# Fitting a helical minibinder to the loops of PAE0745

The site on PAE0745, a protein from Pyrobaculum aerophilum, poses a mixed chemical problem. Much of it is loop, with proline and aromatic rings lying beside charged side chains and exposed peptide groups. A binder has to cover the nonpolar surfaces while compensating the polar groups for the water they lose.

Target sequence: MFRPYSLEEGTFLVRLARAVVEKYLTTGRIEVPESVFPKLLSDNYGVFTTIESIHGDKYELRGCIGYPEGYRNTLYATVFSAIGACCQDPRFPALRREELASVIFEVSILSPLNLLEVDPRKYPEIIEVGRHGLVVKRGPYSGLLLPQVPVEECWSPEEFLMHTCIKAWLPGDCWLDKKTKLYIYEAQIFREKSPGGEVYERDLVSEFARCQR

Starting minibinder, 93 residues: DDEEDLIEIAELLLDIMGRLKRHGNRDMAMRAEQIYMSIQLTIKSSPNYRAFLKEIKRLLRRAVENEEGEEEFYEDSEEFLDDIMEEVDEYQQ

The predicted pose of the binder on its target:
Amino acid sequence: MFRPYSLEEGTFLVRLARAVVEKYLTTGRIEVPESVFPKLLSDNYGVFTTIESIHGDKYELRGCIGYPEGYRNTLYATVFSAIGACCQDPRFPALRREELASVIFEVSILSPLNLLEVDPRKYPEIIEVGRHGLVVKRGPYSGLLLPQVPVEECWSPEEFLMHTCIKAWLPGDCWLDKKTKLYIYEAQIFREKSPGGEVYERDLVSEFARCQR
Amino acid sequence: DDEEDLIEIAELLLDIMGRLKRHGNRDMAMRAEQIYMSIQLTIKSSPNYRAFLKEIKRLLRRAVENEEGEEEFYEDSEEFLDDIMEEVDEYQQ
Repeated sequence: MFRPYSLEEGTFLVRLARAVVEKYLTTGRIEVPESVFPKLLSDNYGVFTTIESIHGDKYELRGCIGYPEGYRNTLYATVFSAIGACCQDPRFPALRREELASVIFEVSILSPLNLLEVDPRKYPEIIEVGRHGLVVKRGPYSGLLLPQVPVEECWSPEEFLMHTCIKAWLPGDCWLDKKTKLYIYEAQIFREKSPGGEVYERDLVSEFARCQR
Repeated sequence: DDEEDLIEIAELLLDIMGRLKRHGNRDMAMRAEQIYMSIQLTIKSSPNYRAFLKEIKRLLRRAVENEEGEEEFYEDSEEFLDDIMEEVDEYQQ
């Protein structure tokens, strides 16, 4: 199980993502803190920052950008993924400063990618919703989906595979083709319970149980 | 080195995505995001990887640093992004 960071370290990363975005929105400058946990400077994991808007009793995606194979170190990948998520995600306008009171931040720390070298027909048996993220690669096209996505959508492994192909701008059955490479990875995920509030580590297995009633 | 080039490429692509978004070219901004992810996830073990990164960086730098050609870039952005994907495709062959 991939869990490189303690709750204290993960809380720091989520707080940092929010603080960097707030500073950027007010001053246009990106500030990287000098006094941090040493592991955040020595490790170089992939990181995604996800920002969600609160609308009534539900959350909606507001931005999600990341560095799947890292950006200098975990600290830097967190800072720059946060700026990307707030302000460079092409699906959304740049975050406005007044929105900070009504969004939540989530930081996903990614393990290295592991190539699955098996018959593609076995992929649905190997992929575990609530544990694995997916990357597909075929020719020049690649696509990634985070492990929380199929949990939130209550997808089967086959649906997860199909949507990862579509993310790569490939046909939904691309994963059955031998020319397509499939990678699995895991993530450790820290999320605010409310805007600027308490941070917790997500347990995707427990969350996925709701899909089975 | 290769990590530094990949980082700069990522930053240049994110800049391009932001420019296309602000200019109203949402479809091309989405295309640039797909290209960003494809490059971030390319196979790094090929002997051609260093040359591939240098060529992508060169193309992206030209697009970002050409202030007089900024309006022409937005009009030709699809062709530019197609050229980037051709480089990715050639590398993957």

All structures and binding effects here are computed, and none is measured in the laboratory.

At the start, binder helix 1 runs from target Tyr71 to Pro90, helix 2 crosses target Pro68, Ser142 and Trp169, and helix 4 rests against target Pro140. Each design makes substitutions in the current lead, the best binder so far, and they carry forward only if it takes the lead.

## Around the target's Pro90 loop

The first design changes Asp27 to Glu and Glu33 to Asp, and predicted binding is essentially unchanged. Position 27 has no lasting target contact either way, while the shorter Asp33 leaves target Pro90 and only grazes target Lys167. The starting binder remains the current lead.

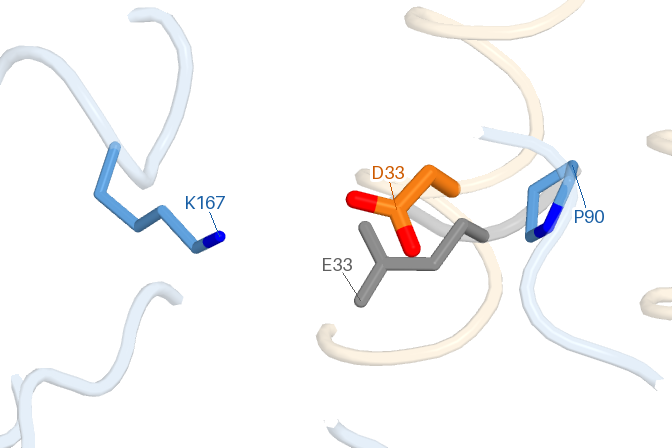
Glu33 to Asp beside target Pro90 and Lys167, with the old side chain gray, the new one orange and target residues blue. Here and below, any dashes link polar atoms that lie close in one sampled model; the text counts only contacts that most of the models share.

With Glu11 to Ser, Lys21 to Met, Met37 to Tyr and Gln40 to Val, predicted binding is weaker. Ser11 loses the hydrogen bond to target Tyr71, and Met21 lacks the amino group that bonded to the backbone around target Pro90. Those losses may outweigh Tyr37's new hydrogen bond to the backbone of target Gly66. Val40 stays against target Pro68.

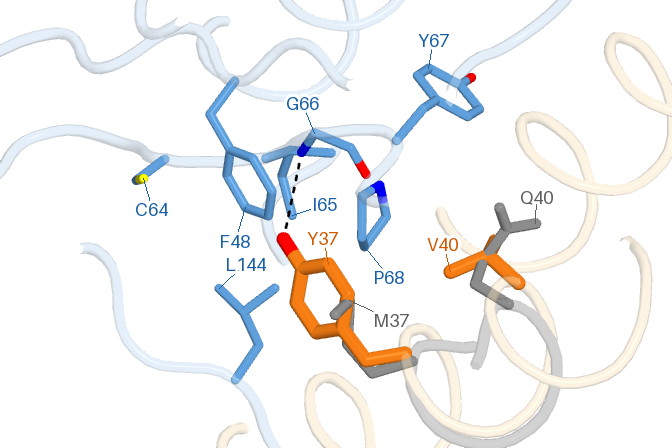
Met37 to Tyr and Gln40 to Val, with target Phe48, Gly66 and Pro68.

Ala10 to Val and Ser46 to Asp, together with Asp27 to Glu and Glu33 to Asp, improve predicted binding and give a new lead. The larger Val10 settles against target Tyr67, Asp33 holds target Pro90 this time, and positions 27 and 46 have no steady partner. Since the substitutions at 27 and 33 were neutral as a pair, Val10 is a plausible contributor, though it is not isolated.

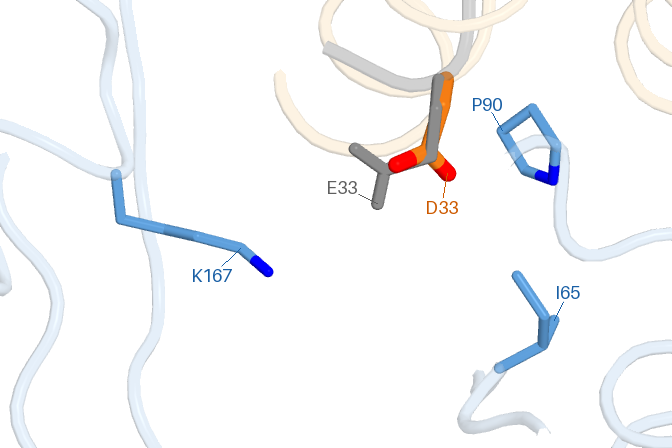
Glu33 to Asp among target Ile65, Pro90 and Lys167.

## Helix 2 and its flanks

Combining Ile7 to Asp, Glu11 to Leu, Gln34 to Glu and Thr42 to Phe greatly reduces predicted binding. No reliable bound arrangement emerges, so only the old contacts offer clues. Ile7 lay against target Tyr71 and Arg72, and Gln34 hydrogen-bonded to the backbone of target Ser142; carboxylates may suit neither place.

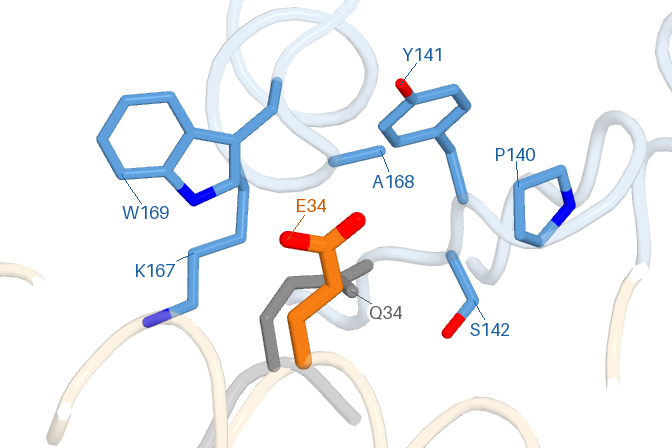
Gln34 to Glu, with target Ser142 and Trp169.

A design carrying Glu3 to Arg, Gly18 to Ala, Leu41 to Phe and Met85 to Leu ranks far lower. In the current lead, Leu41 nestles among target Pro68, Val135 and Ser142, and Met85 covers target Pro140 and Tyr141. The variant cannot be placed with confidence, which leaves the cause open.

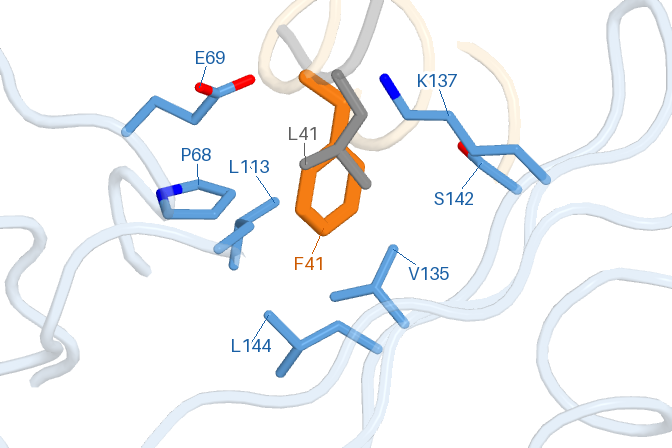
Leu41 to Phe among target Pro68, Val135 and Ser142.

Arg22 to Glu, Tyr36 to Phe, Ile43 to Glu and Ala51 to Glu are together predicted to stabilize the complex, and all carry forward. Phe36 keeps a ring against target Ile65 and Tyr67 but gives up the hydrogen bond to the backbone of target Gly66, which therefore seems dispensable. None of the new glutamates steadily meets the target, and the contacts do not single out a cause.

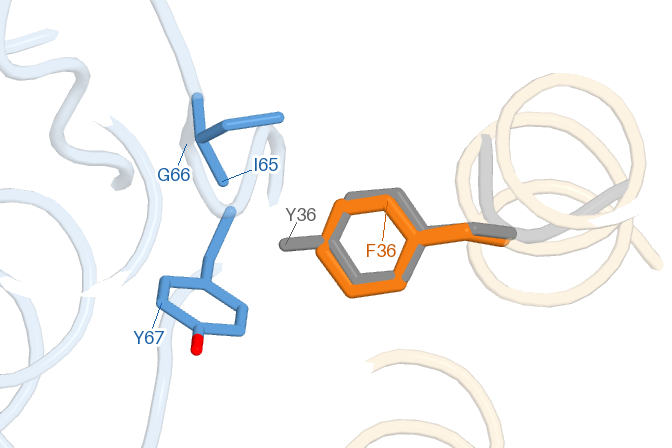
Tyr36 to Phe beside target Ile65, Gly66 and Tyr67.

Glu3 to Arg with Thr42 to Val leaves predicted binding about the same, and the current lead stands. Both positions remain peripheral, with Arg3 brushing target Asn44 and Val42 brushing target Lys137.

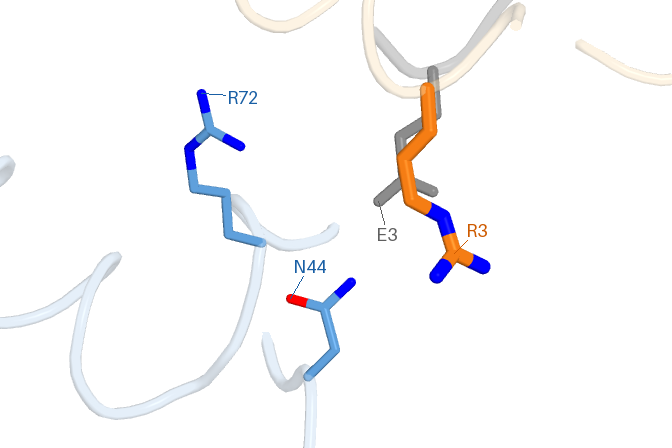
Glu3 to Arg near target Asn44 and Arg72.

Pairing Asp1 to Asn with Thr42 to Val ranks slightly higher, and this becomes the current lead. Position 1 stays free of the target, and position 42 still just skims target Lys137. The small gain may be indirect, since nearby binder Lys44 now forms a salt bridge with target Glu69.

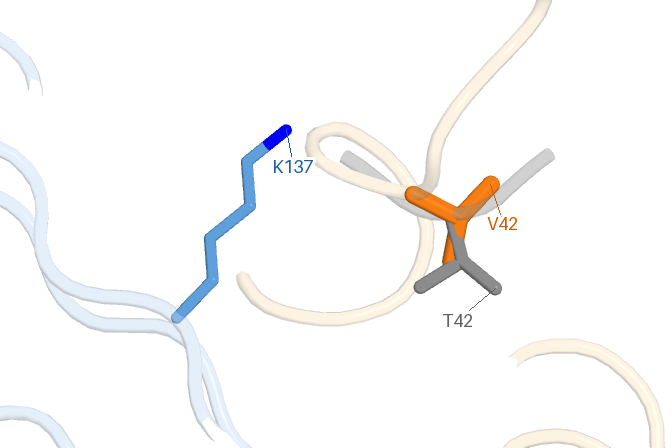
Thr42 to Val beside target Lys137.

After Asp15 to Ile, Ser38 to Ala, Phe52 to Ile and Ile84 to Tyr, predicted binding is much weaker. Ala38 has no hydroxyl to bond with the backbone of target Ser142, which may leave a peptide group unsatisfied. Tyr84 reaches target Pro140, but the substitutions at 52 and 84 could also disturb the binder's own packing.

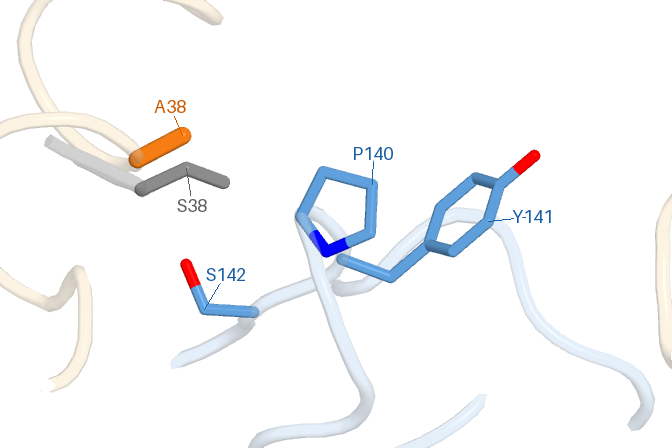
Ser38 to Ala, with target Pro140, Tyr141 and Ser142.

Arg31 to Val, Phe36 to Thr, Gln40 to Phe and Lys44 to Tyr are predicted to destabilize the complex severely. Val31 and Phe40 keep their predecessors' partners. The likelier costs are that Thr36 no longer reaches target Ile65 and Tyr67, and that uncharged Tyr44 forfeits the salt bridge to target Glu69.

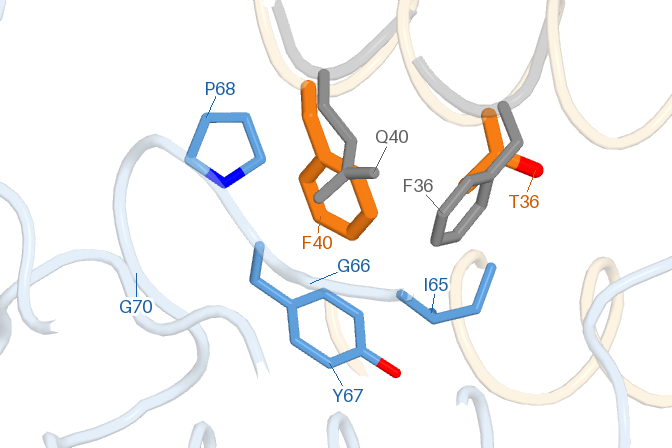
Gln40 to Phe and Phe36 to Thr, with target Ile65, Tyr67 and Pro68.

With Ile7 to Tyr and Phe36 to Met, the design ranks lower. Tyr7 retains the old contacts and adds a hydrogen bond to the backbone of target Arg72, whereas Met36 loses hold of target Ile65 and Tyr67. A flexible chain seems a poor replacement for the flat ring there.

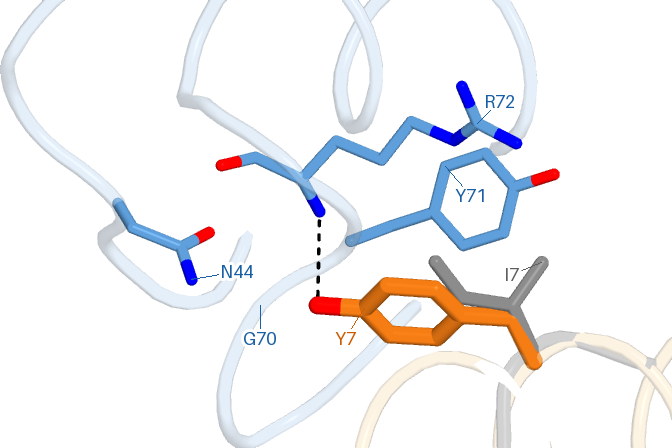
Ile7 to Tyr beside target Tyr71 and Arg72.

Asp33 to Tyr, Leu41 to Phe, Asp82 to Glu and Met85 to Leu reduce predicted binding. Tyr33 extends to target Ile65, and Phe41 to target Leu113 and Leu144. However, Leu85 loses target Tyr141, and helix 2 loses contacts with target Trp169 and Phe48, suggesting that the added bulk unseats it.

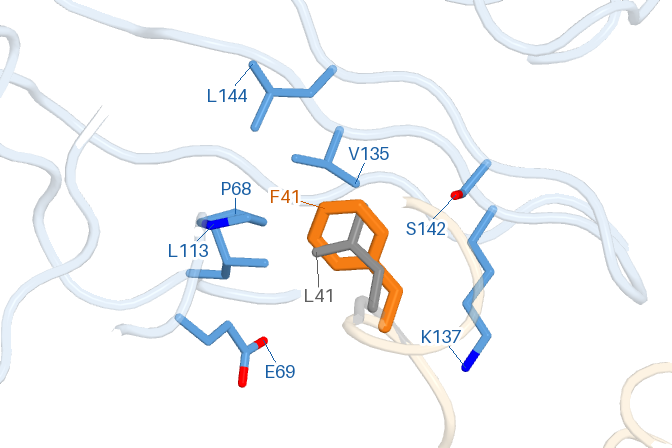
Leu41 to Phe, with target Leu113, Val135 and Leu144.

## The target loops at Pro90 and from Pro68 to Arg72

When Lys21 to Ile accompanies Arg26 to Trp, predicted binding is weaker. Both new side chains lie against target Pro90, but Ile21 cannot make lysine's hydrogen bonds to the backbone of target Asp89 and Phe92. As with Met21, nonpolar contact appears not to replace a donor.

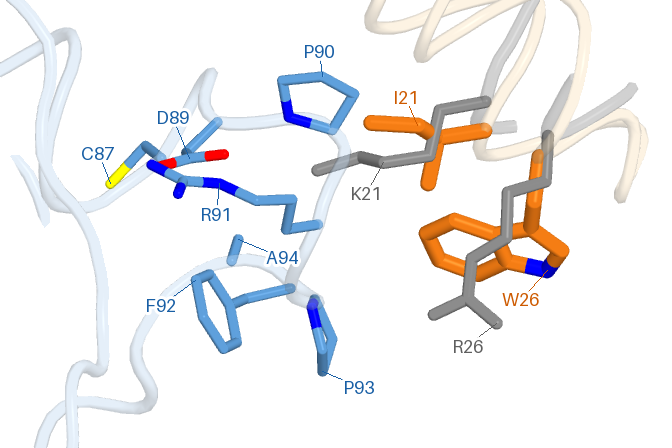
Lys21 to Ile and Arg26 to Trp, with target Asp89, Pro90 and Phe92.

Ala29 to Asn, Phe36 to Tyr, Gln40 to Asn and Leu41 to Asn give a design that ranks far lower, with no dependable bound structure. Earlier leads accommodated Tyr36, so a stronger suspect is Asn41, which puts an amide where leucine met target Pro68 and Val135.

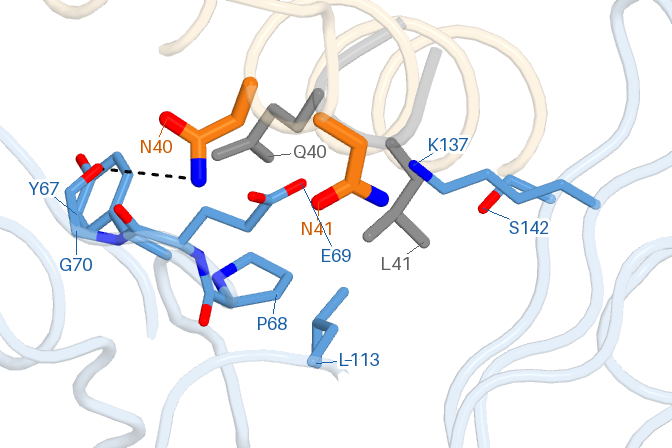
Leu41 to Asn and Gln40 to Asn near target Tyr67, Pro68 and Lys137.

With Ile7 to Val, Glu43 to Pro, Asn48 to Tyr and Arg58 to Gly, predicted binding is reduced. Val7 still meets target Tyr71 and Arg72, and the other positions have no stable target contact before or after. Binder Lys44 loses its salt bridge, perhaps because Pro43 constrains their loop, and Gly58 may loosen helix 3.

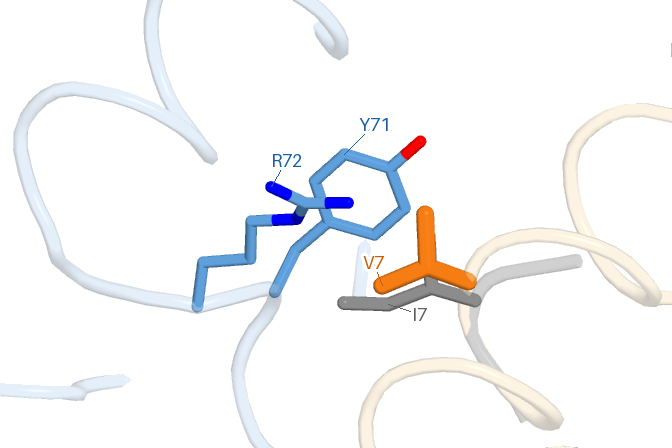
Ile7 to Val beside target Tyr71 and Arg72.

Ile7 to Glu, Glu11 to Phe, Met17 to Leu and Gln34 to Arg make predicted binding much weaker. Glu7 gains a salt bridge with target Arg72, while position 17 shifts from target Pro90 to Gln88. Phe11 and Arg34 lose the hydrogen bonds to target Tyr71 and Ser142 respectively, probably part of the cost.

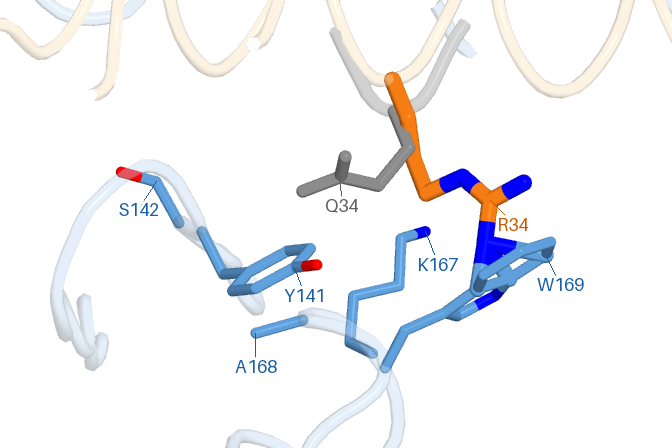
Gln34 to Arg, with target Ser142 and Trp169.

Glu3 to Tyr with Asp89 to Glu ranks lower. Where Glu3 made only glancing contact, Tyr3 hydrogen-bonds to target Asn44 and the target backbone from Gly70 to Arg72. Binder Glu89 stays against target Pro140, so the contacts do not explain the decline.

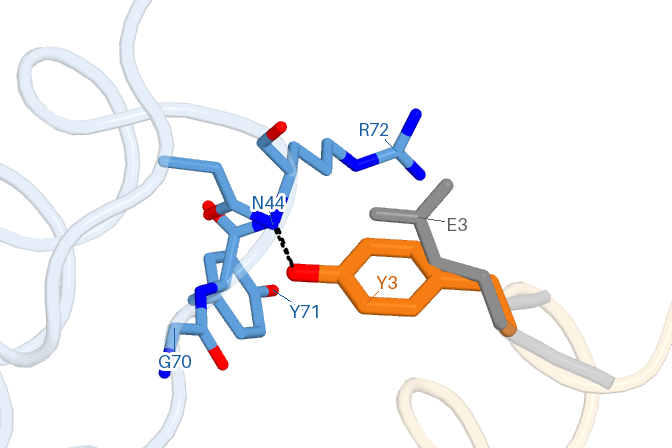
Glu3 to Tyr among target Asn44, Gly70, Tyr71 and Arg72.

## The whole interface

The best design is the lead reached with Asp1 to Asn and Thr42 to Val. It also inherits Val10, Glu22, Glu27, Asp33, Phe36, Glu43, Asp46 and Glu51. Its predicted binding is far stronger than the starting binder's, and its interface is modelled with confidence.

Final sequence: NDEEDLIEIVELLLDIMGRLKEHGNREMAMRADQIFMSIQLVEKSDPNYREFLKEIKRLLRRAVENEEGEEEFYEDSEEFLDDIMEEVDEYQQ

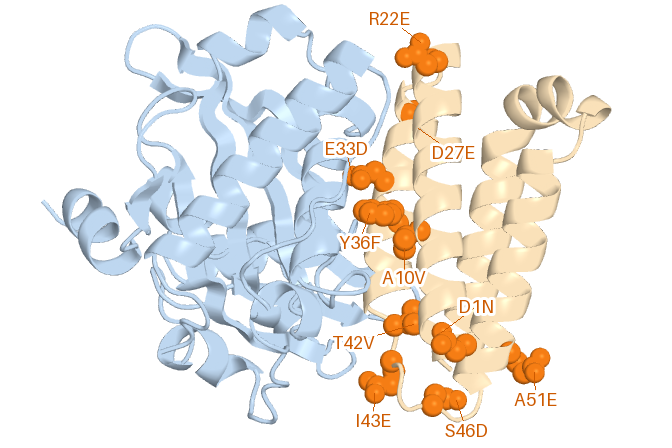
The final complex, with the target pale blue, the binder pale orange and side chains that differ from the start as orange spheres.

The predictions favor well-fitted nonpolar side chains on the binder: an aromatic ring at 36 against target Ile65 and Tyr67, leucine at 41 between target Pro68 and Val135, and isoleucine at 7 against target Tyr71 and Arg72. Binder methionines complete the cover, with 17 and 30 on target Pro90, 37 on target Phe48 and Pro68, and 85 on target Pro140 and Tyr141.

They also favor keeping specific polar partners. Binder Lys21 bonds to the backbone around target Pro90, binder Gln34 and Ser38 to the backbone of target Ser142, and binder Glu11 to target Tyr71, while binder Lys44 pairs with target Glu69.

The predictions disfavor removing those partners, losing the ring at 36, or making 41 bulkier or polar, and extra contacts alone do not ensure a higher rank. Because the substitutions come in groups, each of these single-position preferences remains an inference.